The target is a bacterial phage tail protein.

Target sequence: MAEPYIGEIRPFGYNFAPYGWAYCTGSTMEISQNQVLFAIIGNRFGGDGRQVFKLPDLQGRVPMGSGTGPGLTPRSIASTVGEEVVTIAFPFMPQHNHSVVIEAAGGKSGPVTGAVPTSQFLAAATFVAAGPPTLELLYSKTVPNGNALASNALSEVGGQENSGIPASHENRQPFLVINFCIALDGVFPYRPQ

Starting nanobody, numbered sequentially along the chain: QVQLVESGGGSAQPGGSLRLSCAVSGSTSSVLIVGWFRQAPGKQRELVARITLIDDRTNYADSVKGRFTISRDNGWNTVYLQSNSLKPEDSAVYYCNVITPVGRSRDTPDYWGQGTQVTVSS

Predicted starting complex, target first:
Amino acid sequence: MAEPYIGEIRPFGYNFAPYGWAYCTGSTMEISQNQVLFAIIGNRFGGDGRQVFKLPDLQGRVPMGSGTGPGLTPRSIASTVGEEVVTIAFPFMPQHNHSVVIEAAGGKSGPVTGAVPTSQFLAAATFVAAGPPTLELLYSKTVPNGNALASNALSEVGGQENSGIPASHENRQPFLVINFCIALDGVFPYRPQ
Amino acid sequence: QVQLVESGGGSAQPGGSLRLSCAVSGSTSSVLIVGWFRQAPGKQRELVARITLIDDRTNYADSVKGRFTISRDNGWNTVYLQSNSLKPEDSAVYYCNVITPVGRSRDTPDYWGQGTQVTVSS
Repeated sequence: MAEPYIGEIRPFGYNFAPYGWAYCTGSTMEISQNQVLFAIIGNRFGGDGRQVFKLPDLQGRVPMGSGTGPGLTPRSIASTVGEEVVTIAFPFMPQHNHSVVIEAAGGKSGPVTGAVPTSQFLAAATFVAAGPPTLELLYSKTVPNGNALASNALSEVGGQENSGIPASHENRQPFLVINFCIALDGVFPYRPQ
Repeated sequence: QVQLVESGGGSAQPGGSLRLSCAVSGSTSSVLIVGWFRQAPGKQRELVARITLIDDRTNYADSVKGRFTISRDNGWNTVYLQSNSLKPEDSAVYYCNVITPVGRSRDTPDYWGQGTQVTVSS
């Protein structure tokens, strides 16, 4: 097997870090004991840069290439972005509506004494005084003064039951967890000019 | 092997300046880190400033931050420590330290100079 470069990060299928490797779990390292690794990665993942520095932390994170791809957001090394879960905020809801169905023909059902109708529809208003029934005007140009349909005129769906609070959901793609390790020993990856 | 020669030490008044030089010779093509350390009598050696030569990253002790500046010449052969606004507590022997990789070990040999005295009047 070829020797690793110092600072090389590899995924491994084992349940341990091999000799000469450390887990990428953000561990604090002493510079005095790891000077070559510090020369390569610095303290860009954390640490004071005087006595200690930190390893990358890939726990629960997916690696991403650094730089700016065409038409993509710039990404700097060691930056972290994203959320495990999200809740849909109002600006992100798809535009939608709800229909109210009204019978266009005049009302025909007799009185429903003491009960709310369950199988009848709103229909055009009629009245009979003398002669044939006539339709009444059902609309106004006047702006309503705070009156609204009953709160149960439309049913609720979605969110946490009876709370009106949006539910959160997993925001990550399907993933398989493996161990990432960084080489502490090996060949130096760069030479001065 | 690497040879180190410190120079630029001496006496200064409080608030004064000194420029320390570390001339590095020998097999210099693999030098990674140059650091300045200091040791006052009865104290342990402490880091003052460090420069990583691959990308010129610098690190400073809190006690000197904003007053001292580490730099190098274009030839990679001399590293400077510009020491401004000197205080009596900066009095110490200043050592240059050079780190070069050897083989495939995380443990690398250190090279140290003989030291140069800095004395700031109290």

All structures and binding outcomes here come from computation rather than measurement.

## Mutant 1: R57N

R57N leaves predicted binding essentially unchanged. In CDR2, Arg57 hydrogen-bonds to the backbone of target Ala39 but lies near the like charge of target Arg44. Asparagine only grazes target Gly42 and Asn43, and some CDR3 contacts lapse. Relief from repulsion may offset these losses. The starting design remains the running best.

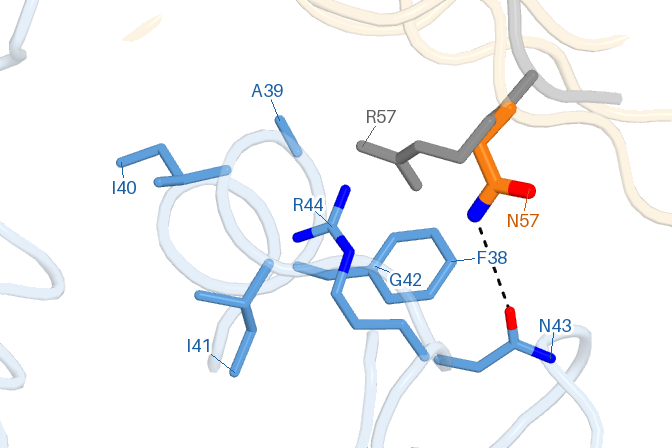
R57N near target Ala39, Gly42, Asn43 and Arg44, with the old side chain gray, the new one orange and target residues blue. In every panel, a dashed line is a polar contact in that particular model; the description keeps to bonds found in a majority of the models.

## Mutant 2: R50S

R50S ranks lower and is dropped. The binder's Arg50, in CDR2, rests against target Ile31 and Phe38 and hydrogen-bonds to the backbone of target Gly49 and Arg50. The mutant cannot be placed reliably, but serine is probably too short to reach these partners.

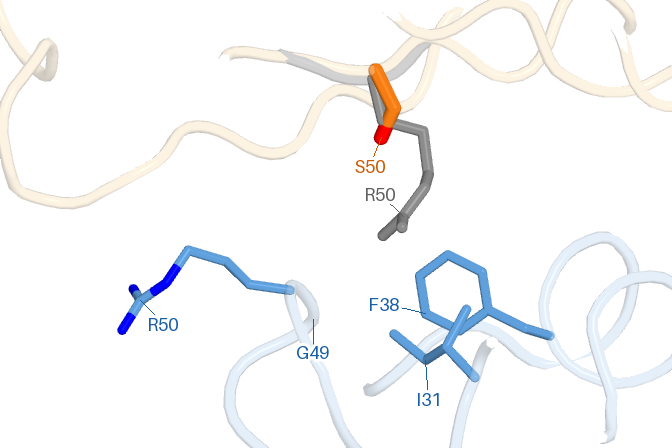
R50S laid onto the earlier pose, with target Ile31, Phe38, Gly49 and Arg50.

## Mutant 3: N59W

With N59W, predicted binding is greatly reduced. Asn59 of CDR2 sits against target Gly49, and the mutant has no dependable binding geometry. Contact with glycine means a close approach to the main chain, which may leave no room for an indole ring. Asn59 stays.

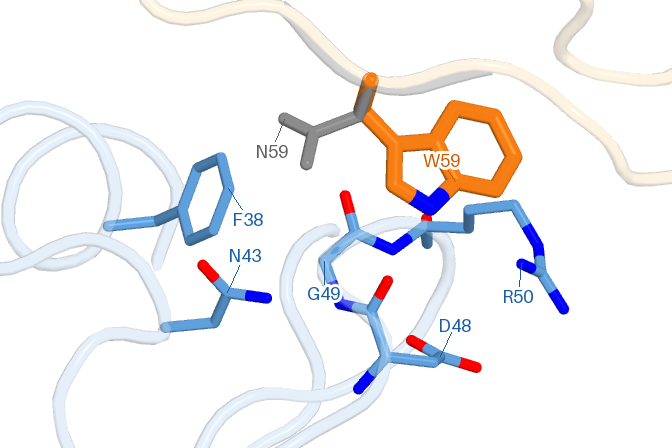
N59W superimposed on the earlier pose, near target Phe38, Asn43 and Gly49.

## Mutant 4: R50K

R50K is predicted to impair binding severely, and is set aside. Lysine preserves the charge of binder Arg50, yet no convincing complex emerges. Taken with the serine result, this suggests that the site needs arginine's reach and flat guanidinium group, which can donate hydrogen bonds to the target backbone in several directions.

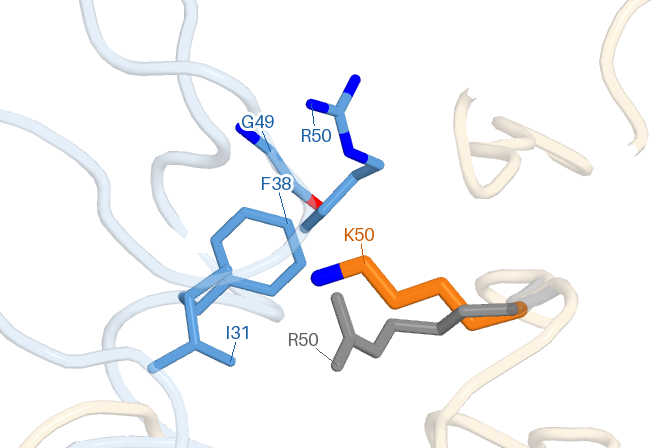
R50K laid onto the earlier pose, beside target Ile31, Phe38, Gly49 and Arg50.

## Mutant 5: S105E

Predicted affinity is lower with S105E, so serine stays. This CDR3 residue only brushes target Asp185. Glutamate would bring a negative charge close to that carboxylate, making repulsion a plausible cause, although the mutant's placement is uncertain.

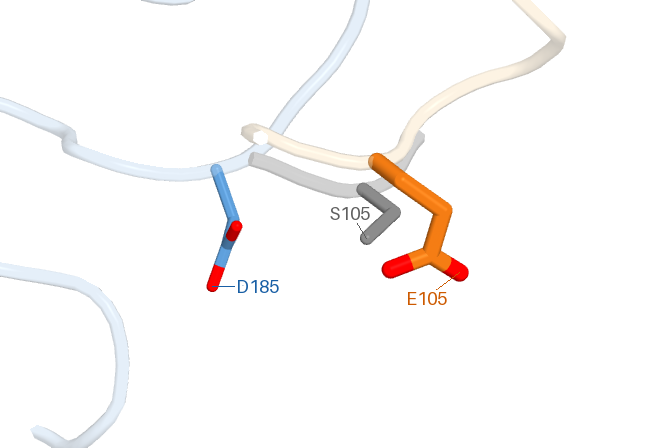
S105E beside target Asp185.

## Mutant 6: P101L

The modelled interface improves with P101L, which becomes the running best. Pro101 in CDR3 has no persistent partner, whereas leucine reaches target Phe188. Binder Ile54 also gains contact with that ring, and binder Thr108 trades its contact with target Val36 for a hydrogen bond to target Gln35. Covering the aromatic surface appears to outweigh the loss of links from binder Ile33 to target Gln35 and from the backbone of binder Arg106 to target Asp185.

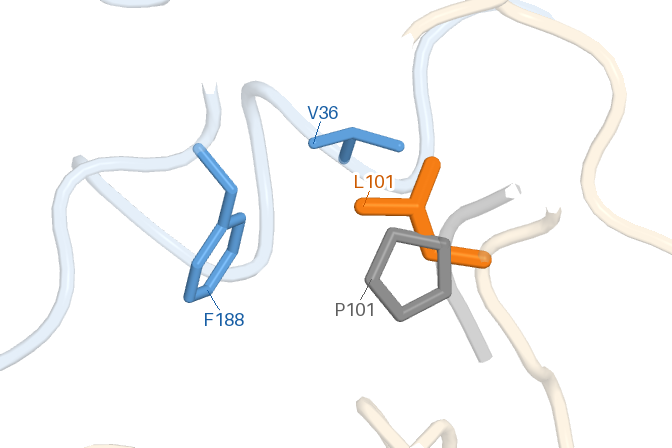
P101L with target Val36 and Phe188.

## Mutant 7: I54L

I54L ranks higher and joins P101L in the running best. Ile54 of CDR2 touches target Phe188 and Arg191, with a backbone hydrogen bond to the latter. Leucine keeps these interactions and adds target Ile40, while binder Thr52 gains contact with target Phe38. Moving the branch one carbon outward seems to fit this nonpolar patch better.

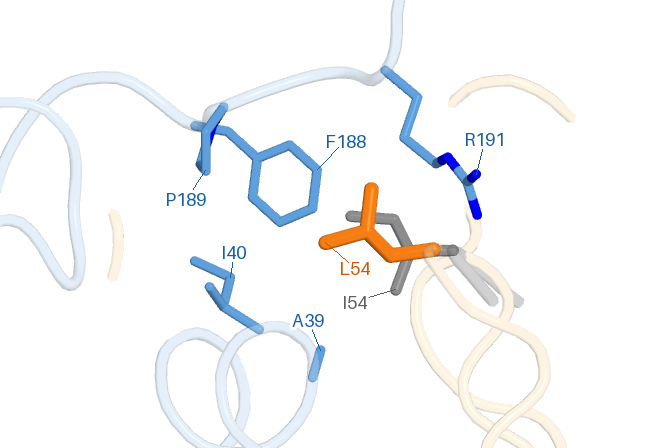
I54L among target Ile40, Phe188 and Arg191.

## Mutant 8: S105G

S105G makes no appreciable difference to predicted binding and is not carried forward. In the running best, binder Ser105 hydrogen-bonds to target Asp185; glycine gives up that bond and merely skims target Val36. The bond apparently contributes little, perhaps because water can replace it.

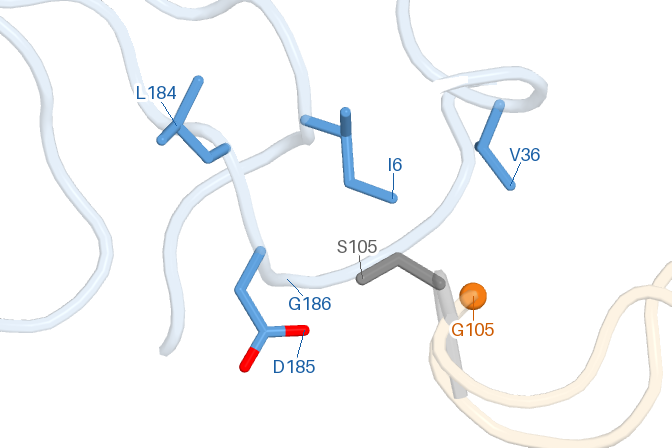
S105G near target Val36, Leu184 and Asp185.

## Mutant 9: T52I

The modelled interface deteriorates with T52I, and threonine is retained. Both side chains at this CDR2 position lie against target Phe38 and Ala39, so the contacts do not explain the difference. Isoleucine may be too bulky this close to the target helix.

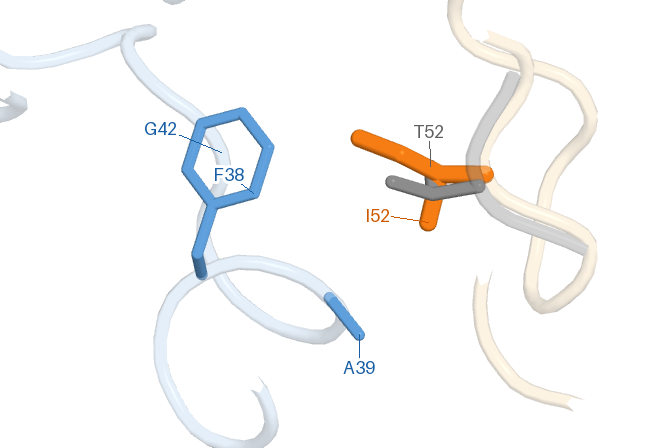
T52I with target Phe38, Ala39 and Gly42.

## Mutant 10: L54V

L54V ranks far lower than the running best and is discarded. Valine keeps the contact and backbone hydrogen bond with target Arg191 but no longer reaches target Ile40 or Phe188. Binder Thr52 also loses target Phe38, although binder Arg57 gains a hydrogen bond to that residue's backbone. The shorter side chain probably leaves the nonpolar patch poorly filled.

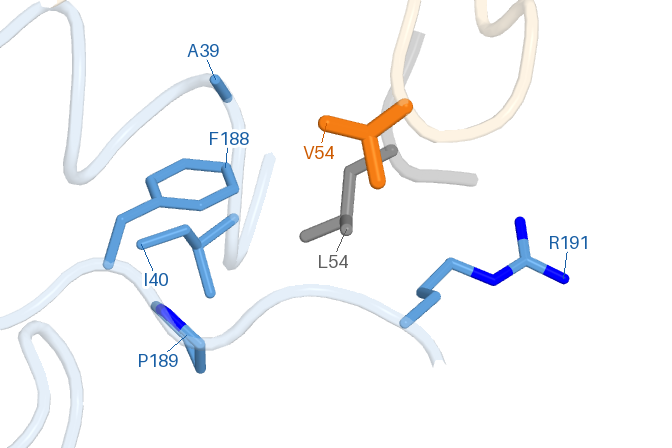
L54V with target Ile40, Phe188 and Arg191.

## Mutant 11: D56G

Predicted binding is reduced by D56G, so Asp56 stays. Neither residue at this CDR2 position has a consistent target partner. Elsewhere, binder Thr52 loses target Phe38 while binder Arg106 gains a salt bridge to target Asp185. The effect may be indirect, with glycine loosening the loop that presents its neighbours.

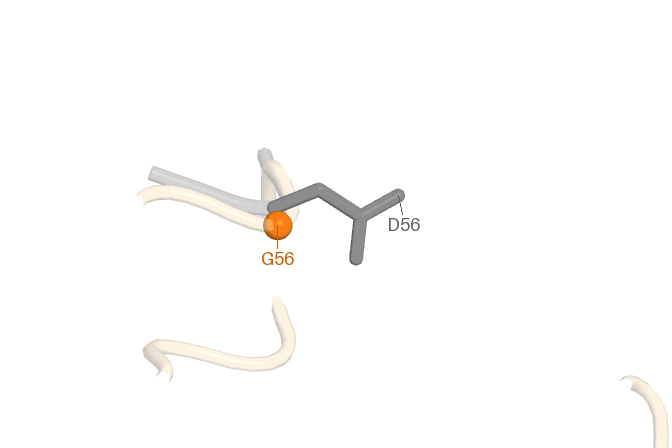
D56G, with no target residue close enough to be drawn.

## Mutant 12: N59L

Predicted affinity is much lower with N59L, which is not kept. In the running best, binder Asn59 hydrogen-bonds to target Asn43 as well as touching target Gly49. Leucine is similar in size but its side chain cannot form that bond, and the mutant finds no reliable orientation. Together with tryptophan, it points to a need for a compact polar residue.

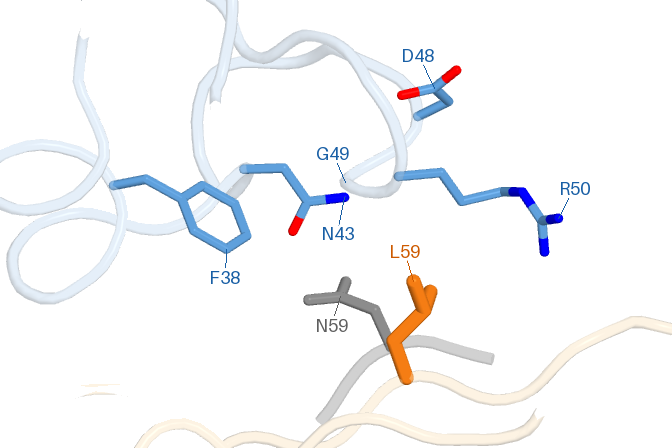
N59L near target Phe38, Asn43 and Gly49.

## Mutant 13: T108L

T108L causes the modelled interface to deteriorate sharply. Thr108 in CDR3 hydrogen-bonds to target Gln35, and leucine replaces its hydroxyl with nonpolar bulk. Either the lost bond or crowding could be responsible; the mutant complex is too uncertain to tell. Threonine is retained.

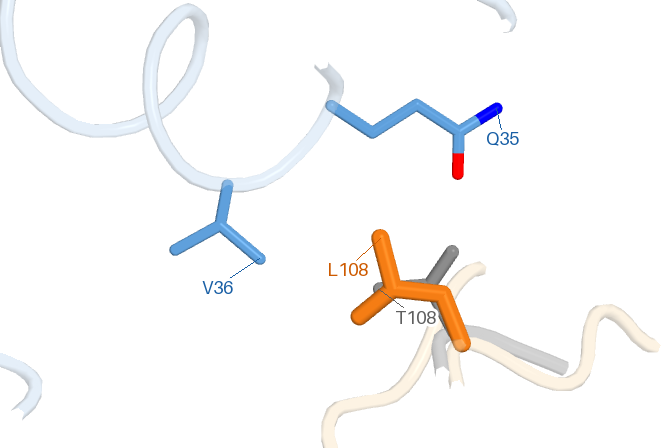
T108L beside target Gln35 and Val36.

## Mutant 14: D55N

D55N is predicted to impair binding greatly and is dropped. Asp55 of CDR2 forms a salt bridge with target Arg44. Asparagine has almost the same shape without the charge, so the ion pair is probably important, though no trustworthy model of the mutant complex confirms this.

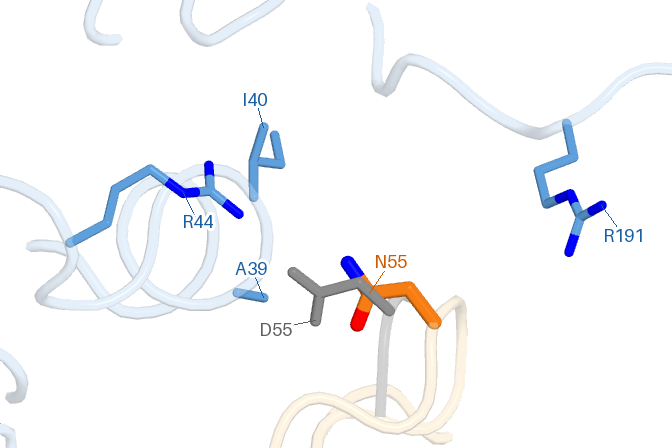
D55N with target Arg44 and Arg191.

## Mutant 15: L54E

L54E ranks lower, leaving leucine in place. Glutamate lies along target Tyr190 and Arg191 and hydrogen-bonds to the latter's backbone, abandoning target Ile40 and Phe188. Binder Asp55 switches its salt bridge from target Arg44 to Arg191, while binder Thr52 and Asn59 lose their links to target Phe38 and Asn43, respectively. The new contacts may partly compensate, which could explain why glutamate costs less than valine.

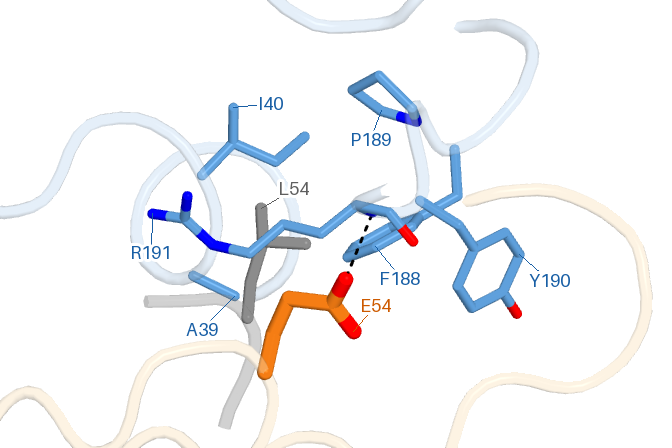
L54E among target Ile40, Phe188, Tyr190 and Arg191.

## Mutant 16: P109D

Predicted binding is improved by P109D, and the mutation is carried forward. Neither proline nor aspartate at this CDR3 position makes lasting contact with the target. However, binder Leu101 now reaches target Val36, and binder Arg106 gains contact with target Leu184 and a salt bridge to target Asp185. Releasing proline's backbone constraint may let the loop settle more closely, although the added charge could also contribute.

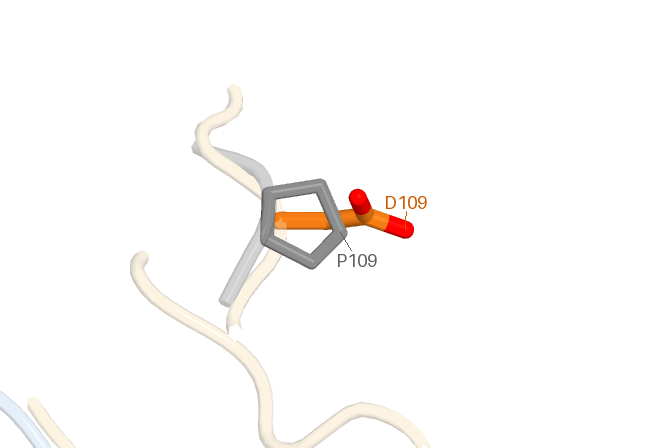
P109D, with no target residue near enough to be shown.

## The resulting design

The overall best is I54L/P101L/P109D. It ranks far higher than the starting nanobody, and its interface is predicted with moderate confidence.

Final sequence: QVQLVESGGGSAQPGGSLRLSCAVSGSTSSVLIVGWFRQAPGKQRELVARITLLDDRTNYADSVKGRFTISRDNGWNTVYLQSNSLKPEDSAVYYCNVITLVGRSRDTDDYWGQGTQVTVSS

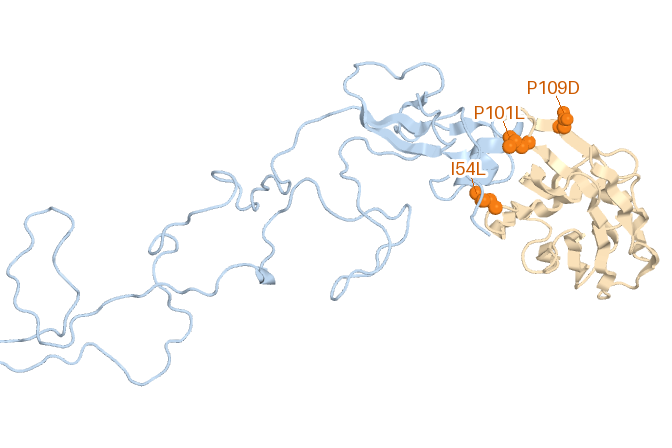
The whole final complex, with the target pale blue, the binder pale orange and the side chains that differ from the start as orange spheres.

## What the target wants from a binder

The predictions favor nonpolar side chains that reach the patch formed by target Val36, Ile40 and Phe188. Leucine serves at binder positions 54 and 101; at 54 it outperforms isoleucine, glutamate and especially the shorter valine.

Around that patch they favor specific polar binder residues: Arg50 against the backbone of target Gly49 and Arg50, Asn59 beside target Gly49, Asp55 paired with target Arg44, and Thr108 bonded to target Gln35. Next to target Phe38 and Ala39, binder position 52 prefers threonine to isoleucine. Loop residues without direct contacts also matter, with aspartate preferred to glycine at 56 and to proline at 109.

Binder positions 57 and 105 show some tolerance, but the predictions argue against an acidic residue at 105, near target Asp185. They also disfavor hydrophobic replacements at 59 and 108, and even seemingly conservative changes that remove the guanidinium at 50 or the charge at 55.